Researcher: What surface does the binder cover?

Modeller: A mostly helical, hydrophobic patch bordered by acidic side chains, on a carrier domain-containing protein from Eubacteriales. All structures and binding effects here are computed, not measured.

Researcher: The target sequence is: MNEVSVESIFEIVNINIENATIGIEQGDDDLSQLGMDSISFIKIVVALEEAFEIEIPDEKLLITEMGTINKMFEVVLVATNSIEKQEEFI

The starting minibinder is: NNNNNESDAELIQKIIEGLKKIKDKVKDEELARIIDVIIRIINTGKPEDKKALEDIADIVEDAAKGGKVDEVDGVLQVIRDIIELALLKQ

Co-folded model of the target and the binder:
């Protein structure tokens, strides 16, 4: 269920950016250049938090911090490792 | 604790209170979730520029008191304006 992978980030991004056809090779591409706008960015944040059962740190809720799929992956991975859910698992 | 008179913190509180009023008027759950994320971003002290905070406060006050947020298109425009000031003025 909690498969944090670049592929799962791509799936969520492509669902939430209308007309997006972002490929896995574009992980470092600027999403604002690929069709992400202010509203779609926030929709992606909501979708990431729901899919991975995390809360993204408020200071990371910026396009400069999450403006590429690889940056989103890094933020989500850190949030998954730092969150109390990981402590409950162990 | 006497920094109440003019601080960025006072502007931030006014913005958050206004966003909560807008959220209470919005019947759309997705828009309400988007507003919640905006509240989280503002609560981190973004934007750091006081003039941007003042602009956001004006937008939020007008929207919270006006009828523009009775319609989805009006809420989307308010959300877009706030996100651009908060996230893109970095």
């Amino acid at each position: 269920m909690n498969e944090v992978s670049v592929e799962s980030i791509f799936e969520i991004v492509n669902i939430n950016i209308e007309n997006a056809t972002i490929g896995i090779e574009q992980g470092d591409d600027d999403l604002s250049q690929l069709g992400m706008d202010s509203i779609s960015f926030i929709k992606i944040v909501v979708a990431l938090e729901e899919a991975f059962e995390i809360e993204i740190p408020d200071e990371k809720l910026l396009i400069t911090e999450m403006g590429t799929i690889n940056k989103m992956f890094e933020v989500v991975l850190v949030a998954t490792n730092s969150i109390e859910k990981q402590e409950e698992f162990i | 604790n006497n920094n109440n008179n003019e601080s960025d913190a006072e502007l931030i509180q006014k913005i958050i209170e206004g966003l909560k009023k807008i959220k209470d008027k919005v019947k759309d759950e997705e828009l309400a979730r988007i507003i919640d994320v905006i509240i989280r971003i503002i609560n981190t002290g973004k934007p750091e520029d006081k003039k941007a905070l003042e602009d956001i406060a004006d937008i939020v006050e007008d929207a919270a008191k006006g009828g523009k947020v009775d319609e989805v298109d009006g809420v989307l425009q308010v959300i877009r304006d706030i996100i651009e000031l908060a996230l893109l003025k970095q």

What happens with binder edits Ile34 to Lys and Arg40 to Pro?

Modeller: The modelled interaction gets much weaker, with no reliable pose. Originally, Ile34 touches target Ile42 and Lys43, while Arg40 forms salt bridges with target Glu49 and Asp58 and hydrogen-bonds to the Ile56 backbone. Lysine may clash with like charge, and proline probably distorts binder helix 2, but their effects cannot be separated.

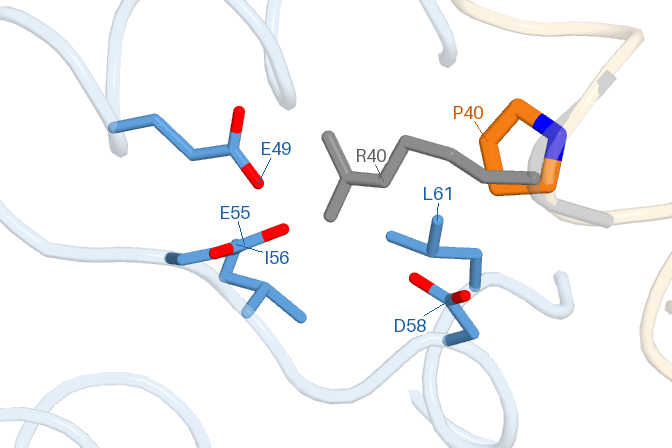
Arg40 to Pro, laid onto the earlier pose near target Glu49, Ile56 and Asp58, with the old side chain gray, the new orange and target residues blue. The close-ups each come from a single predicted structure, whose polar contacts are dashed; the text follows the consensus of the predictions, so the two can differ.

Researcher: What about Glu30 to Asp, Arg33 to Leu and Val37 to Ile?

Modeller: They are predicted to destabilize the complex, and the pose is uncertain. In the starting design, which remains the running best, Glu30 pairs with target Lys43, Arg33 with Glu50, and Val37 meets Ile42. Shortened reach, lost charge or crowding could contribute.

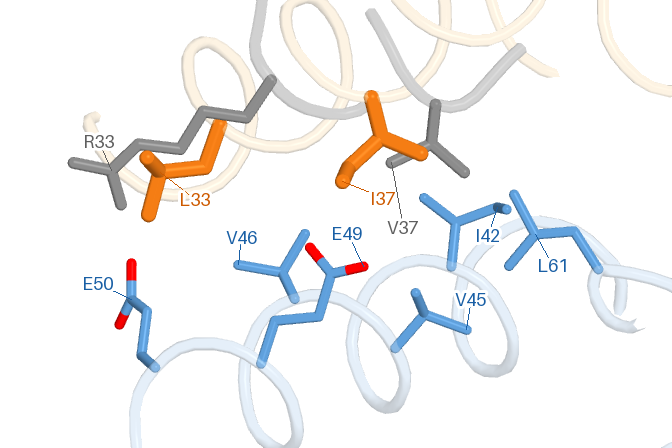
Val37 to Ile and Arg33 to Leu, with target Ile42, Val46 and Glu50.

Researcher: Gly45 to Arg with Gly67 to Ala?

Modeller: This variant is expected to enhance affinity and becomes the running best. Neither loop glycine holds a lasting target contact, nor does Ala67, but Arg45 reaches target Leu62. Binder Val37 and Arg80 gain target Val45 and Ile39 respectively, while Leu87 loses Phe41. Added contact or stiffer loops may help.

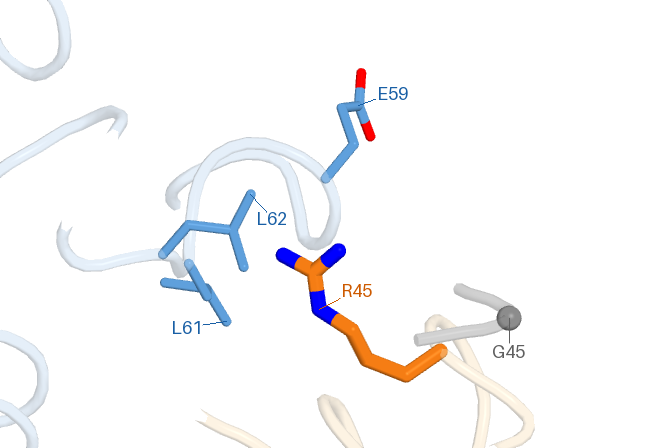
Gly45 to Arg, with target Glu59, Leu61 and Leu62.

Researcher: Thr44 to Gln, on helix 2?

Modeller: The modelled interaction is essentially unchanged, so threonine stays. Glutamine touches target Glu59 as well as Asp58 but loses threonine's hydrogen bond to Asp58, perhaps an even trade.

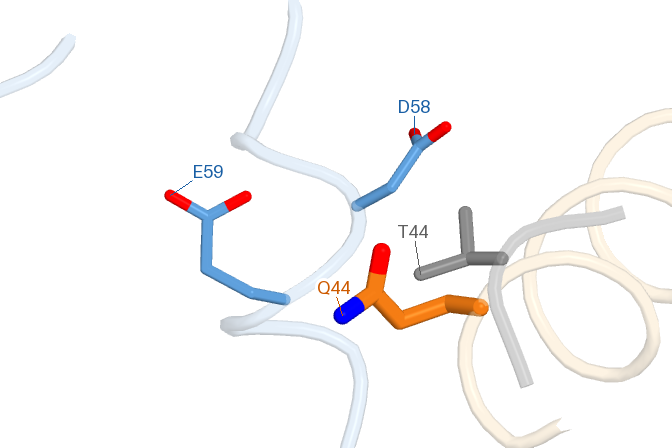
Thr44 to Gln, with target Asp58 and Glu59.

Researcher: Arg80 to Lys, on helix 4?

Modeller: Expected affinity holds steady, and the edit is dropped. Both side chains lie against target Ile39, presumably through their hydrocarbon stems.

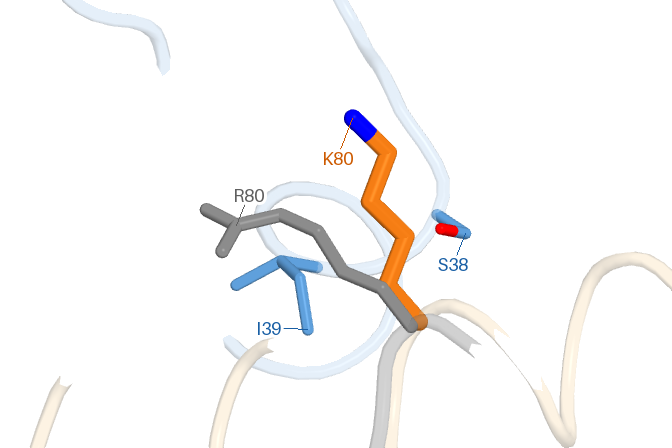
Arg80 to Lys, with target Ser38 and Ile39.

Researcher: Arg33 to Leu by itself?

Modeller: Predicted stability is about the same, so arginine stays. Leucine still touches target Val46 and Glu50 without the salt bridge, though binder Leu76 loses Ile39. That bridge seems dispensable, and this edit alone doesn't account for the earlier three-edit result.

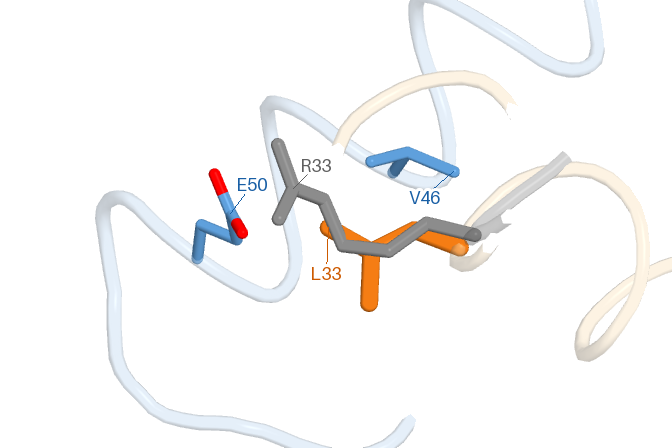
Arg33 to Leu, with target Val46 and Glu50.

Researcher: Ile83 to Ala?

Modeller: The modelled interaction gets stronger, giving a new running best. Isoleucine presses against target Ser38 and Ile42, whereas alanine only grazes them. Binder Ile41 now reaches target Ile42, and Leu87 regains Phe41, suggesting that less bulk lets the neighbouring side chains settle closer.

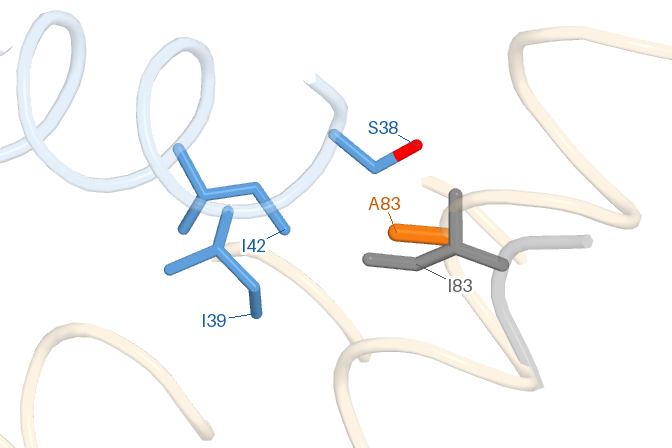
Ile83 to Ala, with target Ser38, Ile39 and Ile42.

Researcher: Arg40 to Tyr, Arg45 to His, Ile79 to Arg and Leu87 to Tyr?

Modeller: Together they are expected to reduce affinity sharply and are discarded. No dependable pose emerges. Tyrosine cannot reproduce Arg40's salt bridges, and the other edits alter hydrophobic contacts: Arg45 with target Leu62, Ile79 with Ile39, and Leu87 with Phe41 and Leu62. Any could matter.

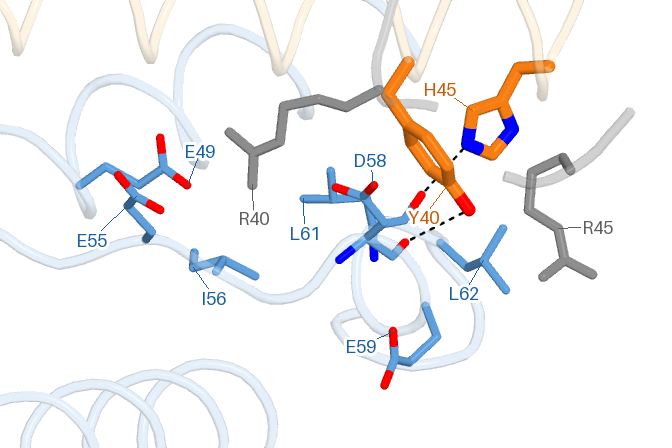
Arg40 to Tyr and Arg45 to His, with target Glu49, Asp58 and Leu62.

Researcher: Thr44 to Gln, now with Ala83 present?

Modeller: Predicted stability hardly moves, and threonine is retained. Glutamine again extends the contact from target Asp58 to Glu59, without evident benefit.

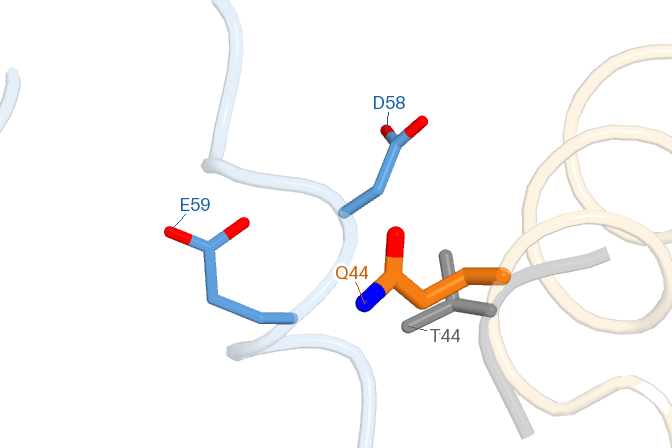
Thr44 to Gln, beside target Asp58 and Glu59.

Researcher: Arg45 to His with Glu84 to Tyr?

Modeller: The pair is predicted to destabilize the complex and is not kept. Histidine retains target Leu62, adds Glu59 and hydrogen-bonds to the Asp58 backbone, while tyrosine loses glutamate's faint contact with Ser38. The pose shifts: binder Asp55 and Ile59 engage, but Ile34 leaves target Ile42, and Ile79 and Arg80 leave Ile39. Those losses may outweigh the gains.

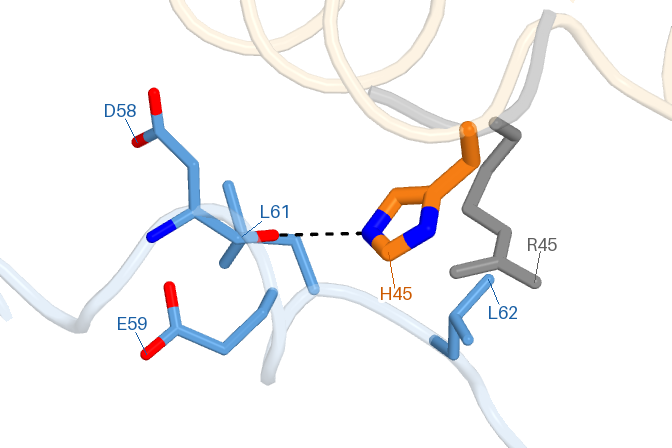
Arg45 to His, with target Asp58, Glu59 and Leu62.

Researcher: Arg33 to Lys, Thr44 to Gln, Ile79 to Leu and Lys89 to Gly?

Modeller: Expected affinity is enhanced, and all four carry forward. Lys33 keeps the salt bridge to target Glu50 and lies closer along it, Gln44 adds Glu59, Leu79 only brushes Ile39, and position 89 stays clear of the target. Binder Leu87 gains target Ser38, while Arg45 loses Leu62. No single edit earns the credit.

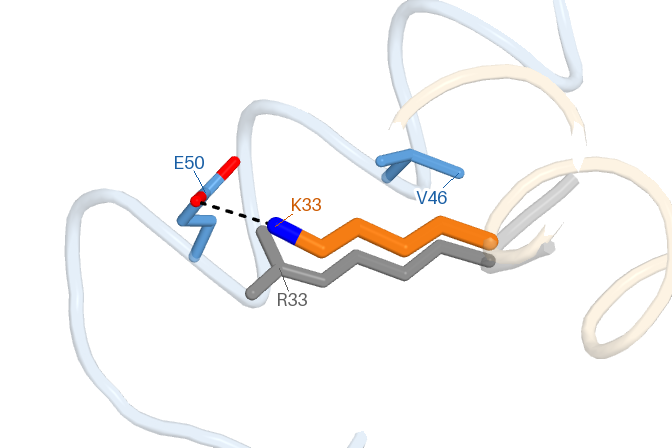
Arg33 to Lys, with target Val46 and Glu50.

Researcher: Asp8 to Ala, Arg80 to Ser and Glu84 to Asp?

Modeller: These are predicted to stabilize the complex and join the running best. Ser80 keeps target Ile39 but gives up arginine's salt bridge to Asp37. Asp84 hydrogen-bonds to target Ser38, which glutamate only skims, and binder Gln90 gains a backbone hydrogen bond with Thr64. Position 8 has no lasting contact. Shorter side chains may seat helix 4 better.

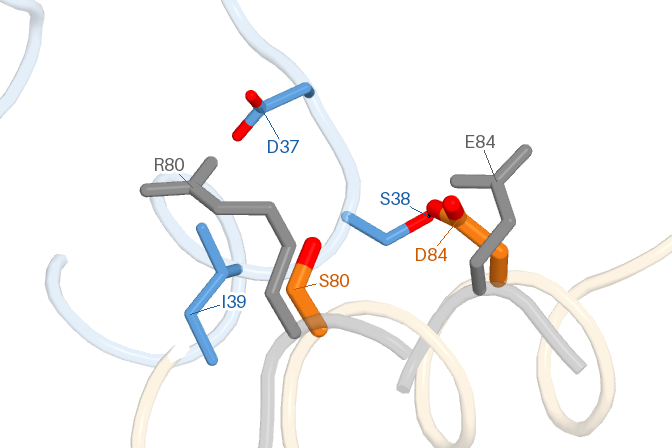
Arg80 to Ser and Glu84 to Asp, with target Asp37, Ser38 and Ile39.

Researcher: Lys33 to Asn, Arg40 to Val and Arg45 to Tyr?

Modeller: The modelled interaction becomes far weaker, so none is adopted. Val40 still touches target Asp58 and Leu61 but loses both salt bridges and the bond to Ile56. Asn33 trades the Glu50 bridge for a hydrogen bond, position 45 remains out of contact, and binder Gln90 loses target Leu62 and its backbone pairing with Thr64. Since position 33 tolerated leucine earlier, losing Arg40 is the likelier cause.

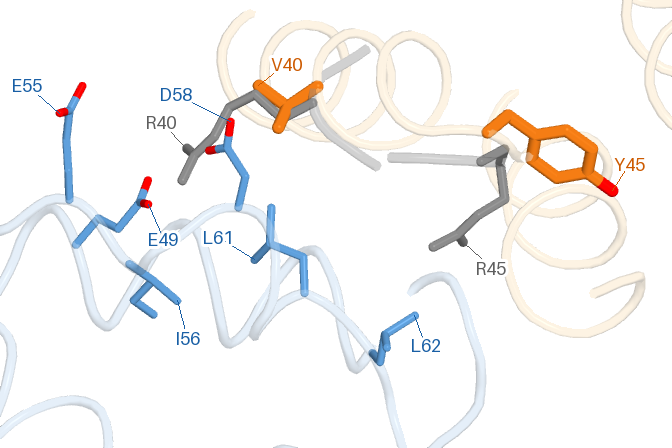
Arg40 to Val and Arg45 to Tyr, with target Glu49, Ile56 and Asp58.

Researcher: Lys33 to Ala, Ile34 to Asp and Asp84 to Glu?

Modeller: A large reduction in affinity is expected, leaving the running best as it is. Ala33 loses target Glu50, and Glu84 loses the Ser38 hydrogen bond. Asp34 gains a salt bridge with target Lys43 but puts charge against hydrophobic Ile42, which is probably costly. Binder Ile41, Leu76 and Gln90 also lose contacts.

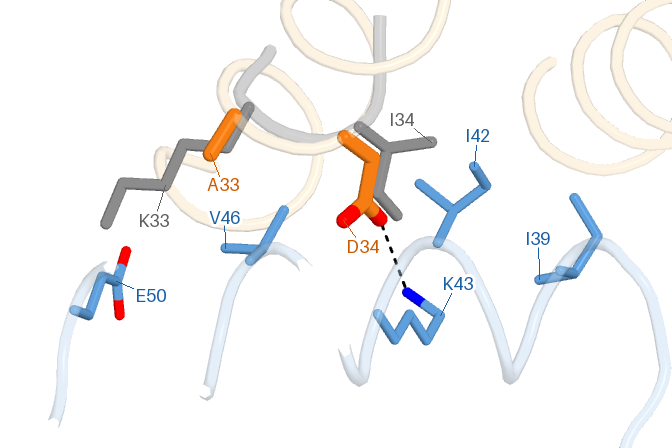
Ile34 to Asp and Lys33 to Ala, with target Ile42, Lys43 and Glu50.

Researcher: Binder Ile41 to Val, Ile42 to Ala, Gln44 to Arg and Ala57 to Leu?

Modeller: This variant is predicted to destabilize the complex greatly and is set aside. Val41 keeps target Leu61 but no longer reaches target Ile42, and Arg44 keeps Glu59 but loses Asp58. Binder Leu76 and Gln90 lose contacts too. Binder positions 42 and 57 make no lasting target contact, though they might affect the fold.

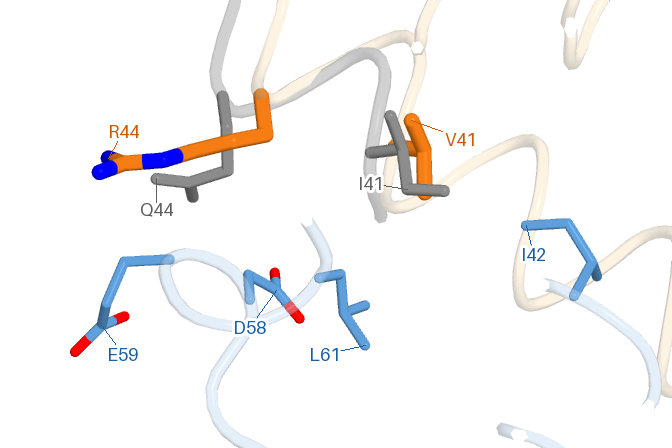
Gln44 to Arg and Ile41 to Val, with target Ile42, Asp58, Glu59 and Leu61.

Researcher: Lys33 to Arg, Lys50 to Ile and Val75 to Ala?

Modeller: The modelled interaction stays comparable, and the running best stands. Arg33 preserves lysine's contacts with target Val46 and Glu50, salt bridge included. Binder positions 50 and 75 remain outside the interface, and Leu76 loses target Ile39 at no apparent cost.

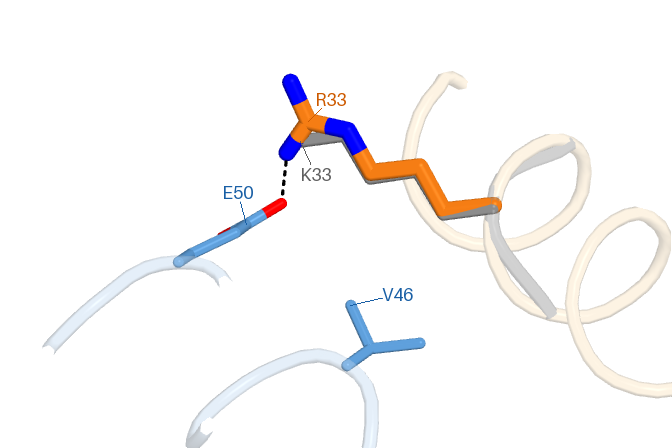
Lys33 to Arg, with target Val46 and Glu50.

Researcher: Which design is best overall?

Modeller: The one completed by Ala8, Ser80 and Asp84. Its modelled interaction is much stronger than the start's, with a confidently predicted interface. Its sequence is: NNNNNESAAELIQKIIEGLKKIKDKVKDEELAKIIDVIIRIINQRKPEDKKALEDIADIVEDAAKGAKVDEVDGVLQVLSDIADLALLGQ

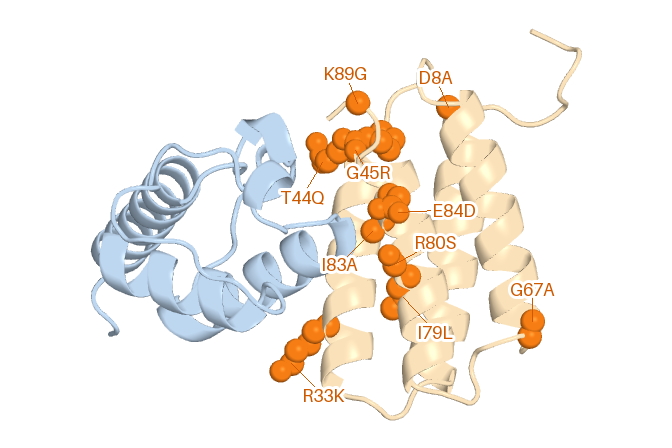
The final complex, with the target pale blue, the binder pale orange and side chains that differ from the start as orange spheres.

Researcher: What does this target want from a binder?

Modeller: The predictions favor hydrophobic Ile34, Val37, Ile38 and Ile41 on helix 2 around target Ile42, and Arg40 tying together target Glu49, Asp58 and the Ile56 backbone. Position 33 accepts lysine, arginine or leucine, and position 44 threonine or glutamine. Helix 4 favors small Ala83, with Ser80 against target Ile39, Asp84 bonding to Ser38, and Leu87 covering Phe41 and Leu62. Beyond it, binder Gln90 pairs with the target Thr64 backbone.

The predictions argue against bulk at binder position 83. They also disfavor replacing Arg40, putting charge at 34 or trimming Ile41, though those warnings all come from combined edits.